Side-chain swaps in a nanobody against an ADP-ribosyl cyclase

The target was an ADP-ribosyl cyclase from Eubacteriales, possibly one domain of the full protein. The site was a mostly helical surface with adjoining loops, mixing acidic and nonpolar side chains.

Target sequence: MKVGDYSKMASYFDTSSPVDSAVFWSGNKEGAAVYANSVGGTIMEQTPGGQVFDNWRGLQGMYPEWDMGITPQKPIWTALSSQYAEGASGNVTYAVKEGYANPKSVWKTVEFPILKDLQDDGIVTNITTHVIKE

Starting nanobody: QVQLQESGGGLVQPGGSLRLSCAASGFTSSPRRESWVRQAPGKGLEVVSDINNDDGKTYYADSVRGRFTISRDNAKNTLYLQMNSLKPEDTAVYYCAKSYSKYPGGLFRFRGPGTQVTVSS

The two are predicted to dock like this:
């Protein structure tokens, strides 16, 4: 994915979240969505930008200038996850499937490092873990 | 506590040059990307140039490539934009922005108040 493709990410995909509302997840998207709904939070896929991304075929037709490479959804997914993390504030939650362990997850490699930097600056106040049981 | 302050804007004739500076303080961790972003009257934000602090690679929008140069002075913790061959369409408020993401063109959460650049006869 080229830098020019990423440079318009915020204008194409609104992944903003209210303070204290951002939920991140691994292993169980639907369980994370249920949890987020129950606490008045959101996951990235529930944002306007996340909704647009779930229909990526239409996205490619609308934005032909994007060079998405061989796996066009994965690089954009990772960039959107990064943008979602950077926009978070206040208390945030990591909703993870019980027993999930992946040191190369987007959470471990992209989202959590950003949230930790934001926490060190005082923008994120807490990073809480919620275990999703299934 | 994070503060970014742009300077160096002003009124200049077409063909002229300006050098923008951005002083930064208050970051506890080191931002991974630094950007110049502009907003022309009635328009949205446009990333003009960007530098990746991990590898030094730079990005320029097509509209400014060859005319603008981004650079850093690590000793002064200052980001620069050298703008040459200025055109009326370069008229905008210019913001410096910093990000903890390695992906360019993100949210621009850390952004200064901006400096006005006006290119007019």

Every structure and binding effect here was computed, so treat them as plausible estimates rather than measurements. Numbering is sequential along each chain, not an antibody scheme. Each step made one swap in the parent, meaning the best design up to then.

Step 1 swapped the binder's Tyr59 to Gly in CDR2, removing a ring that lay against target Val3 and Gly4. In the modelled complex, this was an affinity-neutral change. Glycine only grazed Val3, and binder Pro104 lost that contact, suggesting these interactions were worth little. The parent stayed.

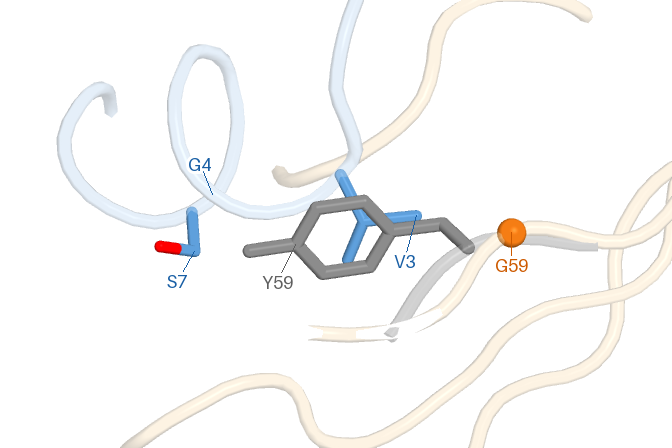
Tyr59 to Gly near target Val3, Gly4 and Ser7, with the old side chain gray, the new one orange and target residues blue. These views use one predicted model apiece and draw its polar contacts as dashes; some don't hold up in repeat predictions, and the text doesn't count them.

Step 2 changed Arg109 to Trp in CDR3. The arginine hydrogen-bonded to the target backbone at Glu86, Gly87 and Ala88. Predicted affinity versus the parent was far lower. The variant could not be placed reliably on the target, probably because a bulky indole could not reproduce arginine's bonds to that backbone.

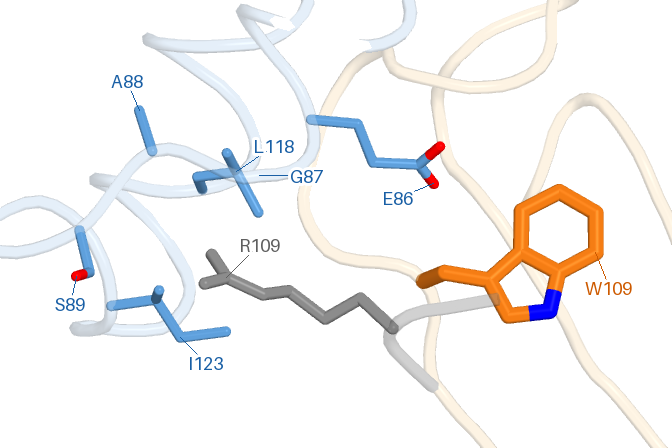
Arg109 to Trp, overlaid on the parent's pose, near target Glu86, Gly87 and Ala88.

Step 3 took Tyr59 to Gln, again replacing the ring beside target Val3 and Gly4. Computed affinity was roughly maintained. Glutamine found no lasting contact, while binder Tyr100 picked up target Ile114. Position 59 again looked dispensable, and the parent was kept.

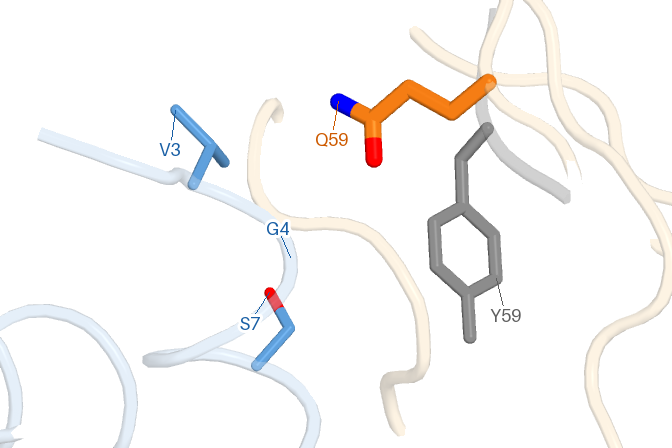
Tyr59 to Gln near target Val3, Gly4 and Ser7.

Step 4 swapped Tyr103 to Ile in CDR3, where the ring rested on target Thr78 and Ser82. Relative to the parent, this made an about equivalent binder in the prediction, and it was not adopted. Isoleucine covered both residues plus Ala79, so an aliphatic group apparently served as well on this helix.

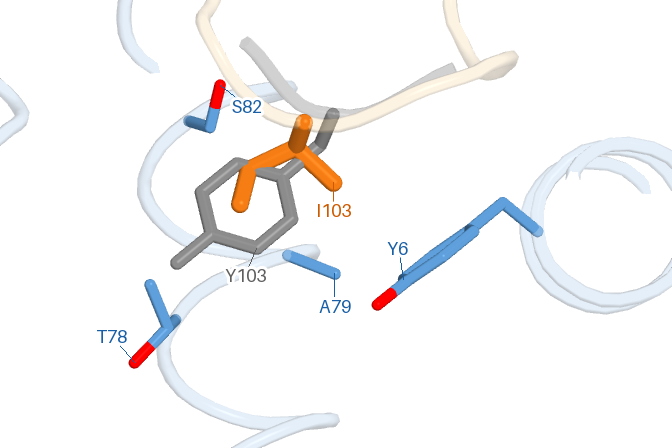
Tyr103 to Ile with target Thr78, Ala79 and Ser82.

Step 5 changed Thr28 to Lys in CDR1. Threonine touched target Asp120 and made a backbone hydrogen bond to Asp121. With the swap, interaction with the target was predicted to be favoured, and this became the parent. Lysine made the same contacts, so they did not explain the gain.

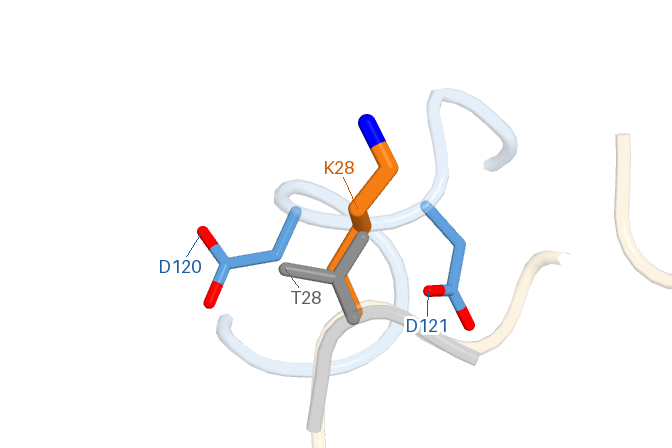
Thr28 to Lys beside target Asp120 and Asp121.

Step 6 took Arg109 to Leu, at the residue bonded to the target backbone from Glu86 to Ala88. This was computed to be an affinity-reducing change. Leucine only brushed Glu86 and Gly87. Like tryptophan, it lacked the guanidinium group whose hydrogen bonds likely anchored this spot.

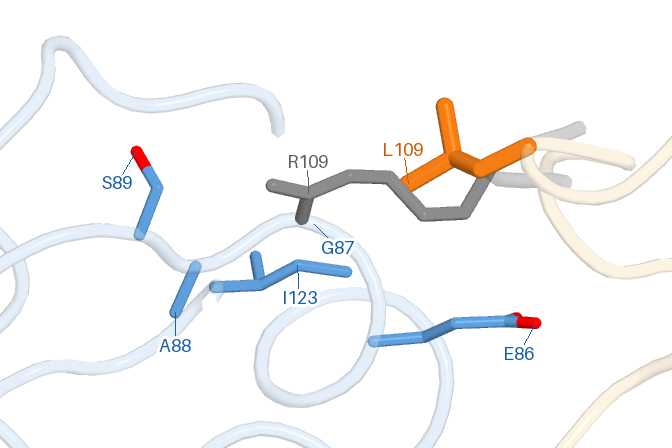
Arg109 to Leu with target Glu86, Gly87 and Ala88.

Step 7 swapped Tyr100 to Phe in CDR3. Tyrosine sat against target Asp117, Leu118 and Asp121, hydrogen-bonding to Asp121 and, through its backbone, to Glu86. Against the parent, expected affinity was lower. Phenylalanine kept everything except the Asp121 bond, which pointed to the missing hydroxyl as the cause.

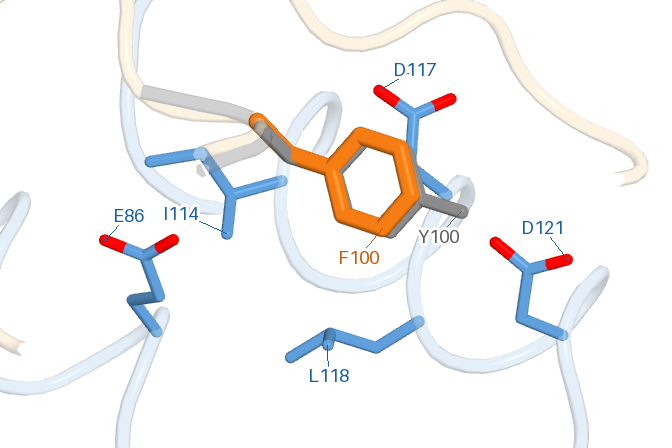
Tyr100 to Phe among target Asp117, Leu118 and Asp121.

Step 8 changed Ser101 to Leu, replacing a CDR3 hydroxyl bonded to target Ser82. Predicted affinity held about level, so serine stayed. Leucine leaned on Ser82 and Glu86, while binder Ser29 shifted its hydrogen bonds from target Asp117 and Asp120 to Asp121. New packing may have offset the lost Ser82 bond.

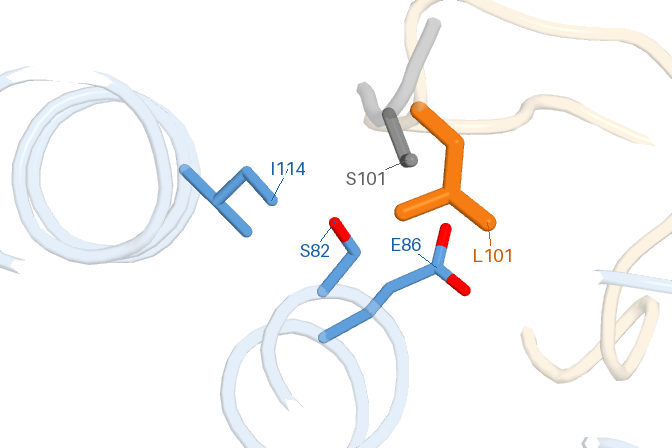
Ser101 to Leu near target Ser82, Glu86 and Ile114.

Step 9 took Gly106 to Phe, at a CDR3 position with no consistent target contact. By prediction, this made a better binder than the parent, and it was carried forward. The ring met target Met1, Tyr6, Met9, Ala10, Phe13 and Gln83, and the backbone bonded to Gln83. The gain probably came from covering a largely hydrophobic patch that glycine had left unused.

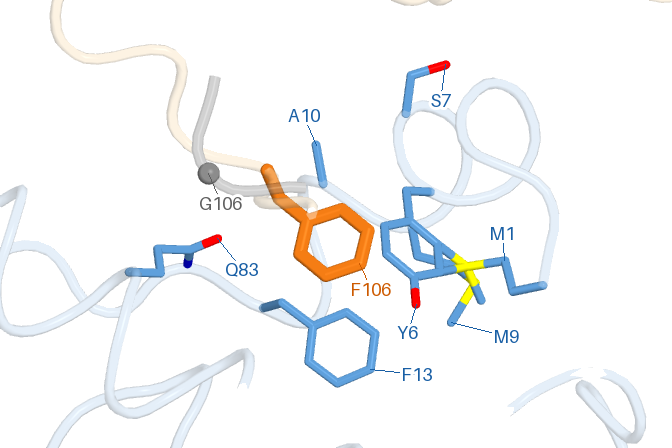
Gly106 to Phe, with the old binder overlaid on the new pose, near target Tyr6, Met9, Ala10, Phe13 and Gln83.

Step 10 swapped Phe110 to Arg in CDR3, where the ring contacted target Glu86, Leu118 and Ile123. Binding was expected to be strongly disfavoured. Arginine formed a salt bridge with Glu86, bonded to its backbone and still reached Ile123, but it left Leu118, and CDR1 contacts shifted. The charge pair apparently could not repay the lost nonpolar packing.

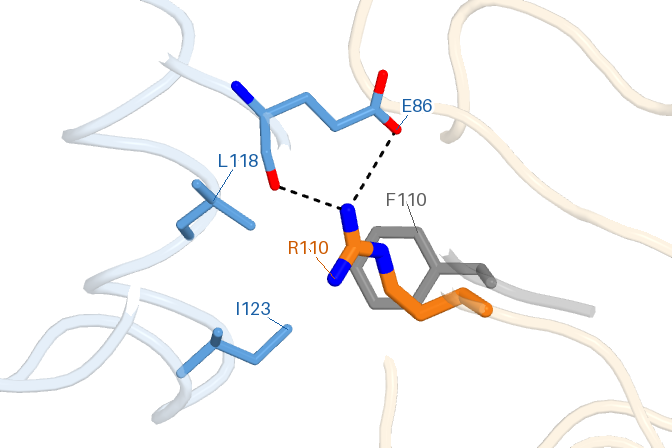
Phe110 to Arg with target Glu86, Leu118 and Ile123.

Step 11 changed Gly105 to Thr in CDR3. Glycine only skimmed target Tyr6 and Gln83. The swap was modelled as affinity-neutral and was not kept. Threonine hydrogen-bonded to Gln83, perhaps gaining little because both polar groups had to give up bonds to water.

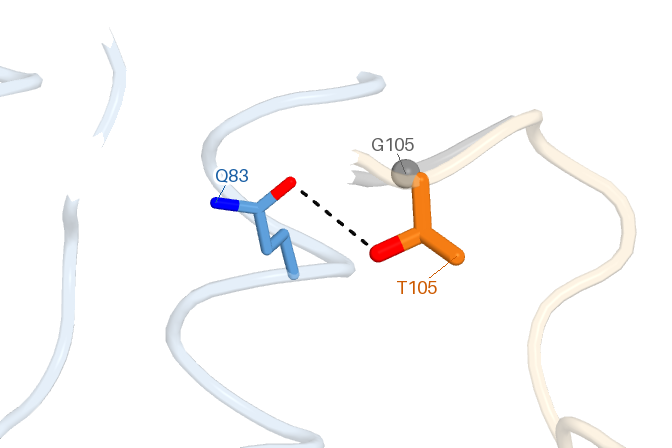
Gly105 to Thr beside target Gln83.

Step 12 took Lys28 to Asn. Lysine by then lay against target Asp120 and Asp121, with its backbone bonded to the latter. Predicted affinity was similar to the parent's, so lysine stayed. Asparagine kept that bond and the Asp120 contact, and added a bond to the Asp120 backbone. A positive charge therefore seemed unnecessary, despite the acidic neighbours.

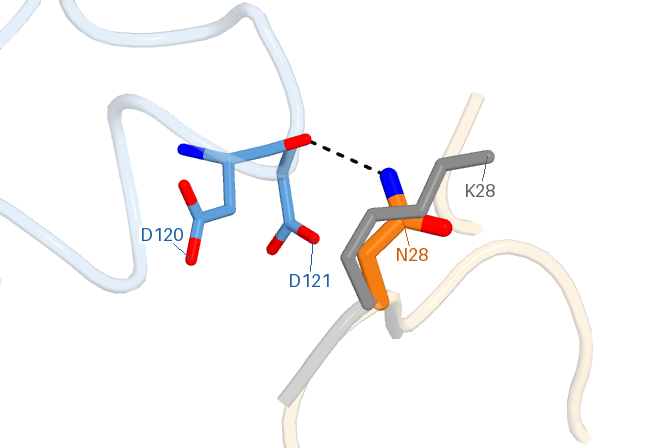
Lys28 to Asn beside target Asp120 and Asp121.

Step 13 swapped Pro104 to Met, at a CDR3 residue resting on target Tyr6. Modelled affinity was about unchanged, and the parent stood. Methionine left Tyr6 and made only glancing contact with Ala79, suggesting that neither proline's rigidity nor its packing was essential.

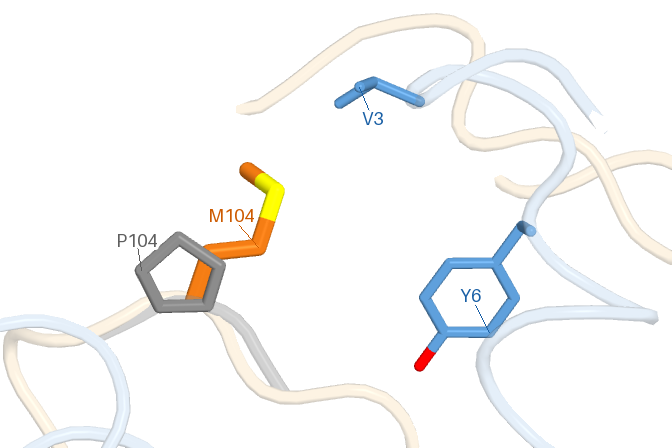
Pro104 to Met near target Val3 and Tyr6.

Step 14 changed Tyr100 to Lys, replacing the ring that lay along target Asp117 and Leu118 and bonded to Asp121. This was predicted to make a much poorer binder than the parent. Lysine still touched Asp117 and Leu118 and formed a salt bridge with Asp121, but binder Ser29 lost its bond to Asp117. A flexible charged chain was probably no substitute for a flat ring with a positioned hydroxyl.

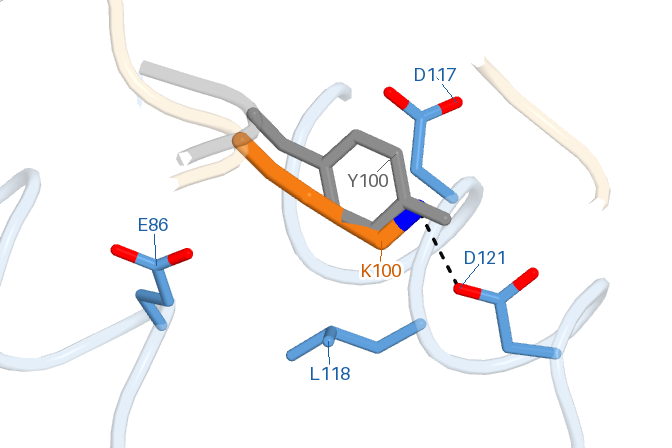
Tyr100 to Lys among target Glu86, Asp117, Leu118 and Asp121.

Step 15 took Phe27 to Tyr in CDR1, where the ring scarcely reached target Asp121. The interaction was computed to be disfavoured. Tyrosine was just as marginal a contact, and although binder Leu107 lost touch with target Ser16, the contacts offered no clear explanation.

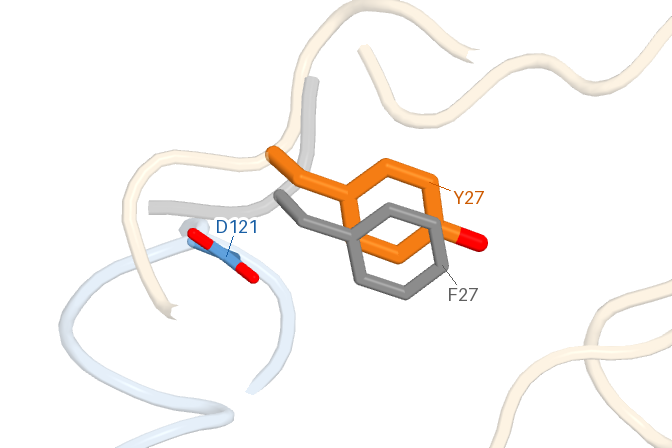
Phe27 to Tyr near target Asp121.

Step 16 swapped Tyr100 to Trp, again at the ring facing target Asp117, Leu118 and Asp121. Predicted affinity decreased sharply. Tryptophan kept only the Asp117 contact and the backbone bond to Glu86, and CDR1 contacts rearranged. The larger ring likely could not settle against Leu118 or bond to Asp121 as tyrosine had.

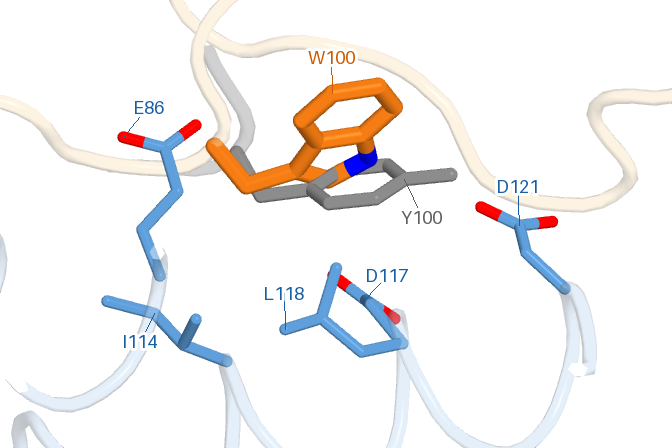
Tyr100 to Trp among target Asp117, Leu118 and Asp121.

Step 17 changed Phe110 to Asn, replacing the ring against target Glu86, Leu118 and Ile123. In the computed complex, this was an affinity-reducing swap. Asparagine managed only a faint contact with Ile123. As with arginine, a polar side chain seemed ill suited to this hydrophobic surface.

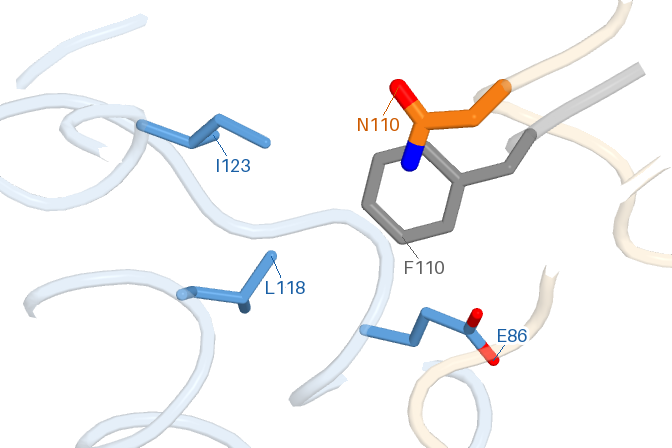
Phe110 to Asn with target Glu86, Leu118 and Ile123.

Step 18 took Gly105 to Ile, at the glycine just within reach of target Tyr6 and Gln83. Predicted affinity versus the parent was higher, and the swap was kept. Isoleucine pressed against Gln83 and Glu86 and gained a backbone bond to Tyr6, while binder Ser101 and Leu107 also engaged Glu86. Its nonpolar bulk may have seated the loop in a way threonine had not.

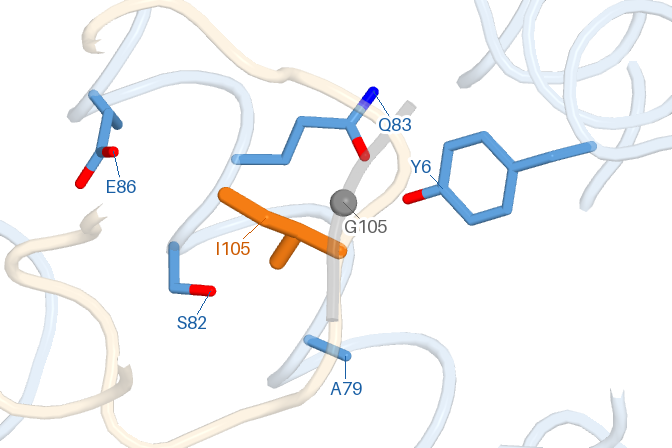
Gly105 to Ile near target Tyr6, Gln83 and Glu86.

The best design overall combined Thr28 to Lys, Gly106 to Phe and Gly105 to Ile. It was predicted to bind far better than the start, with a confidently modelled interface.

Final nanobody: QVQLQESGGGLVQPGGSLRLSCAASGFKSSPRRESWVRQAPGKGLEVVSDINNDDGKTYYADSVRGRFTISRDNAKNTLYLQMNSLKPEDTAVYYCAKSYSKYPIFLFRFRGPGTQVTVSS

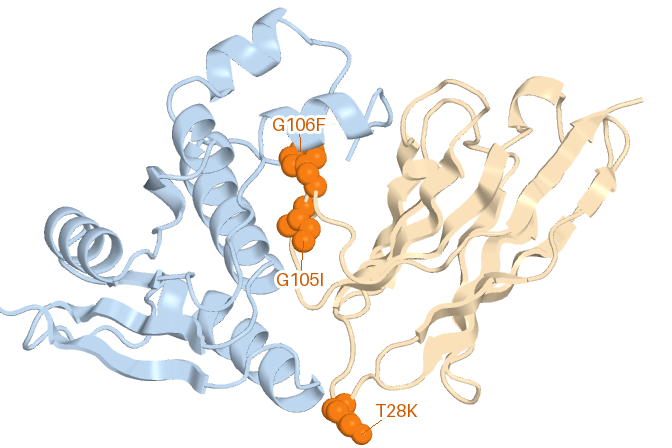
The final complex, with the target pale blue, the binder pale orange and the side chains that differ from the start as orange spheres.

For this target, the predictions favoured an interface carried mainly by CDR3. They preferred binder Tyr100 for its ring on target Leu118 and its hydroxyl at Asp121, binder Arg109 for bonding to the target backbone around Glu86 to Ala88, and binder Phe110 for covering target Leu118 and Ile123. They also rewarded hydrophobic bulk in mid-loop, with binder Phe106 on the target patch around Tyr6, Met9 and Phe13, and binder Ile105 against target Gln83 and Glu86. In CDR1, lysine or asparagine suited position 28 and phenylalanine suited 27, while binder positions 59, 101, 103 and 104 tolerated the swaps tried.

The predictions argued against removing the Tyr100 hydroxyl, enlarging that ring, or making position 109 hydrophobic or 110 polar. They also warned against trading the rings at 100 and 110 for positive charges, since both variants formed salt bridges with the target and still had far lower predicted affinity.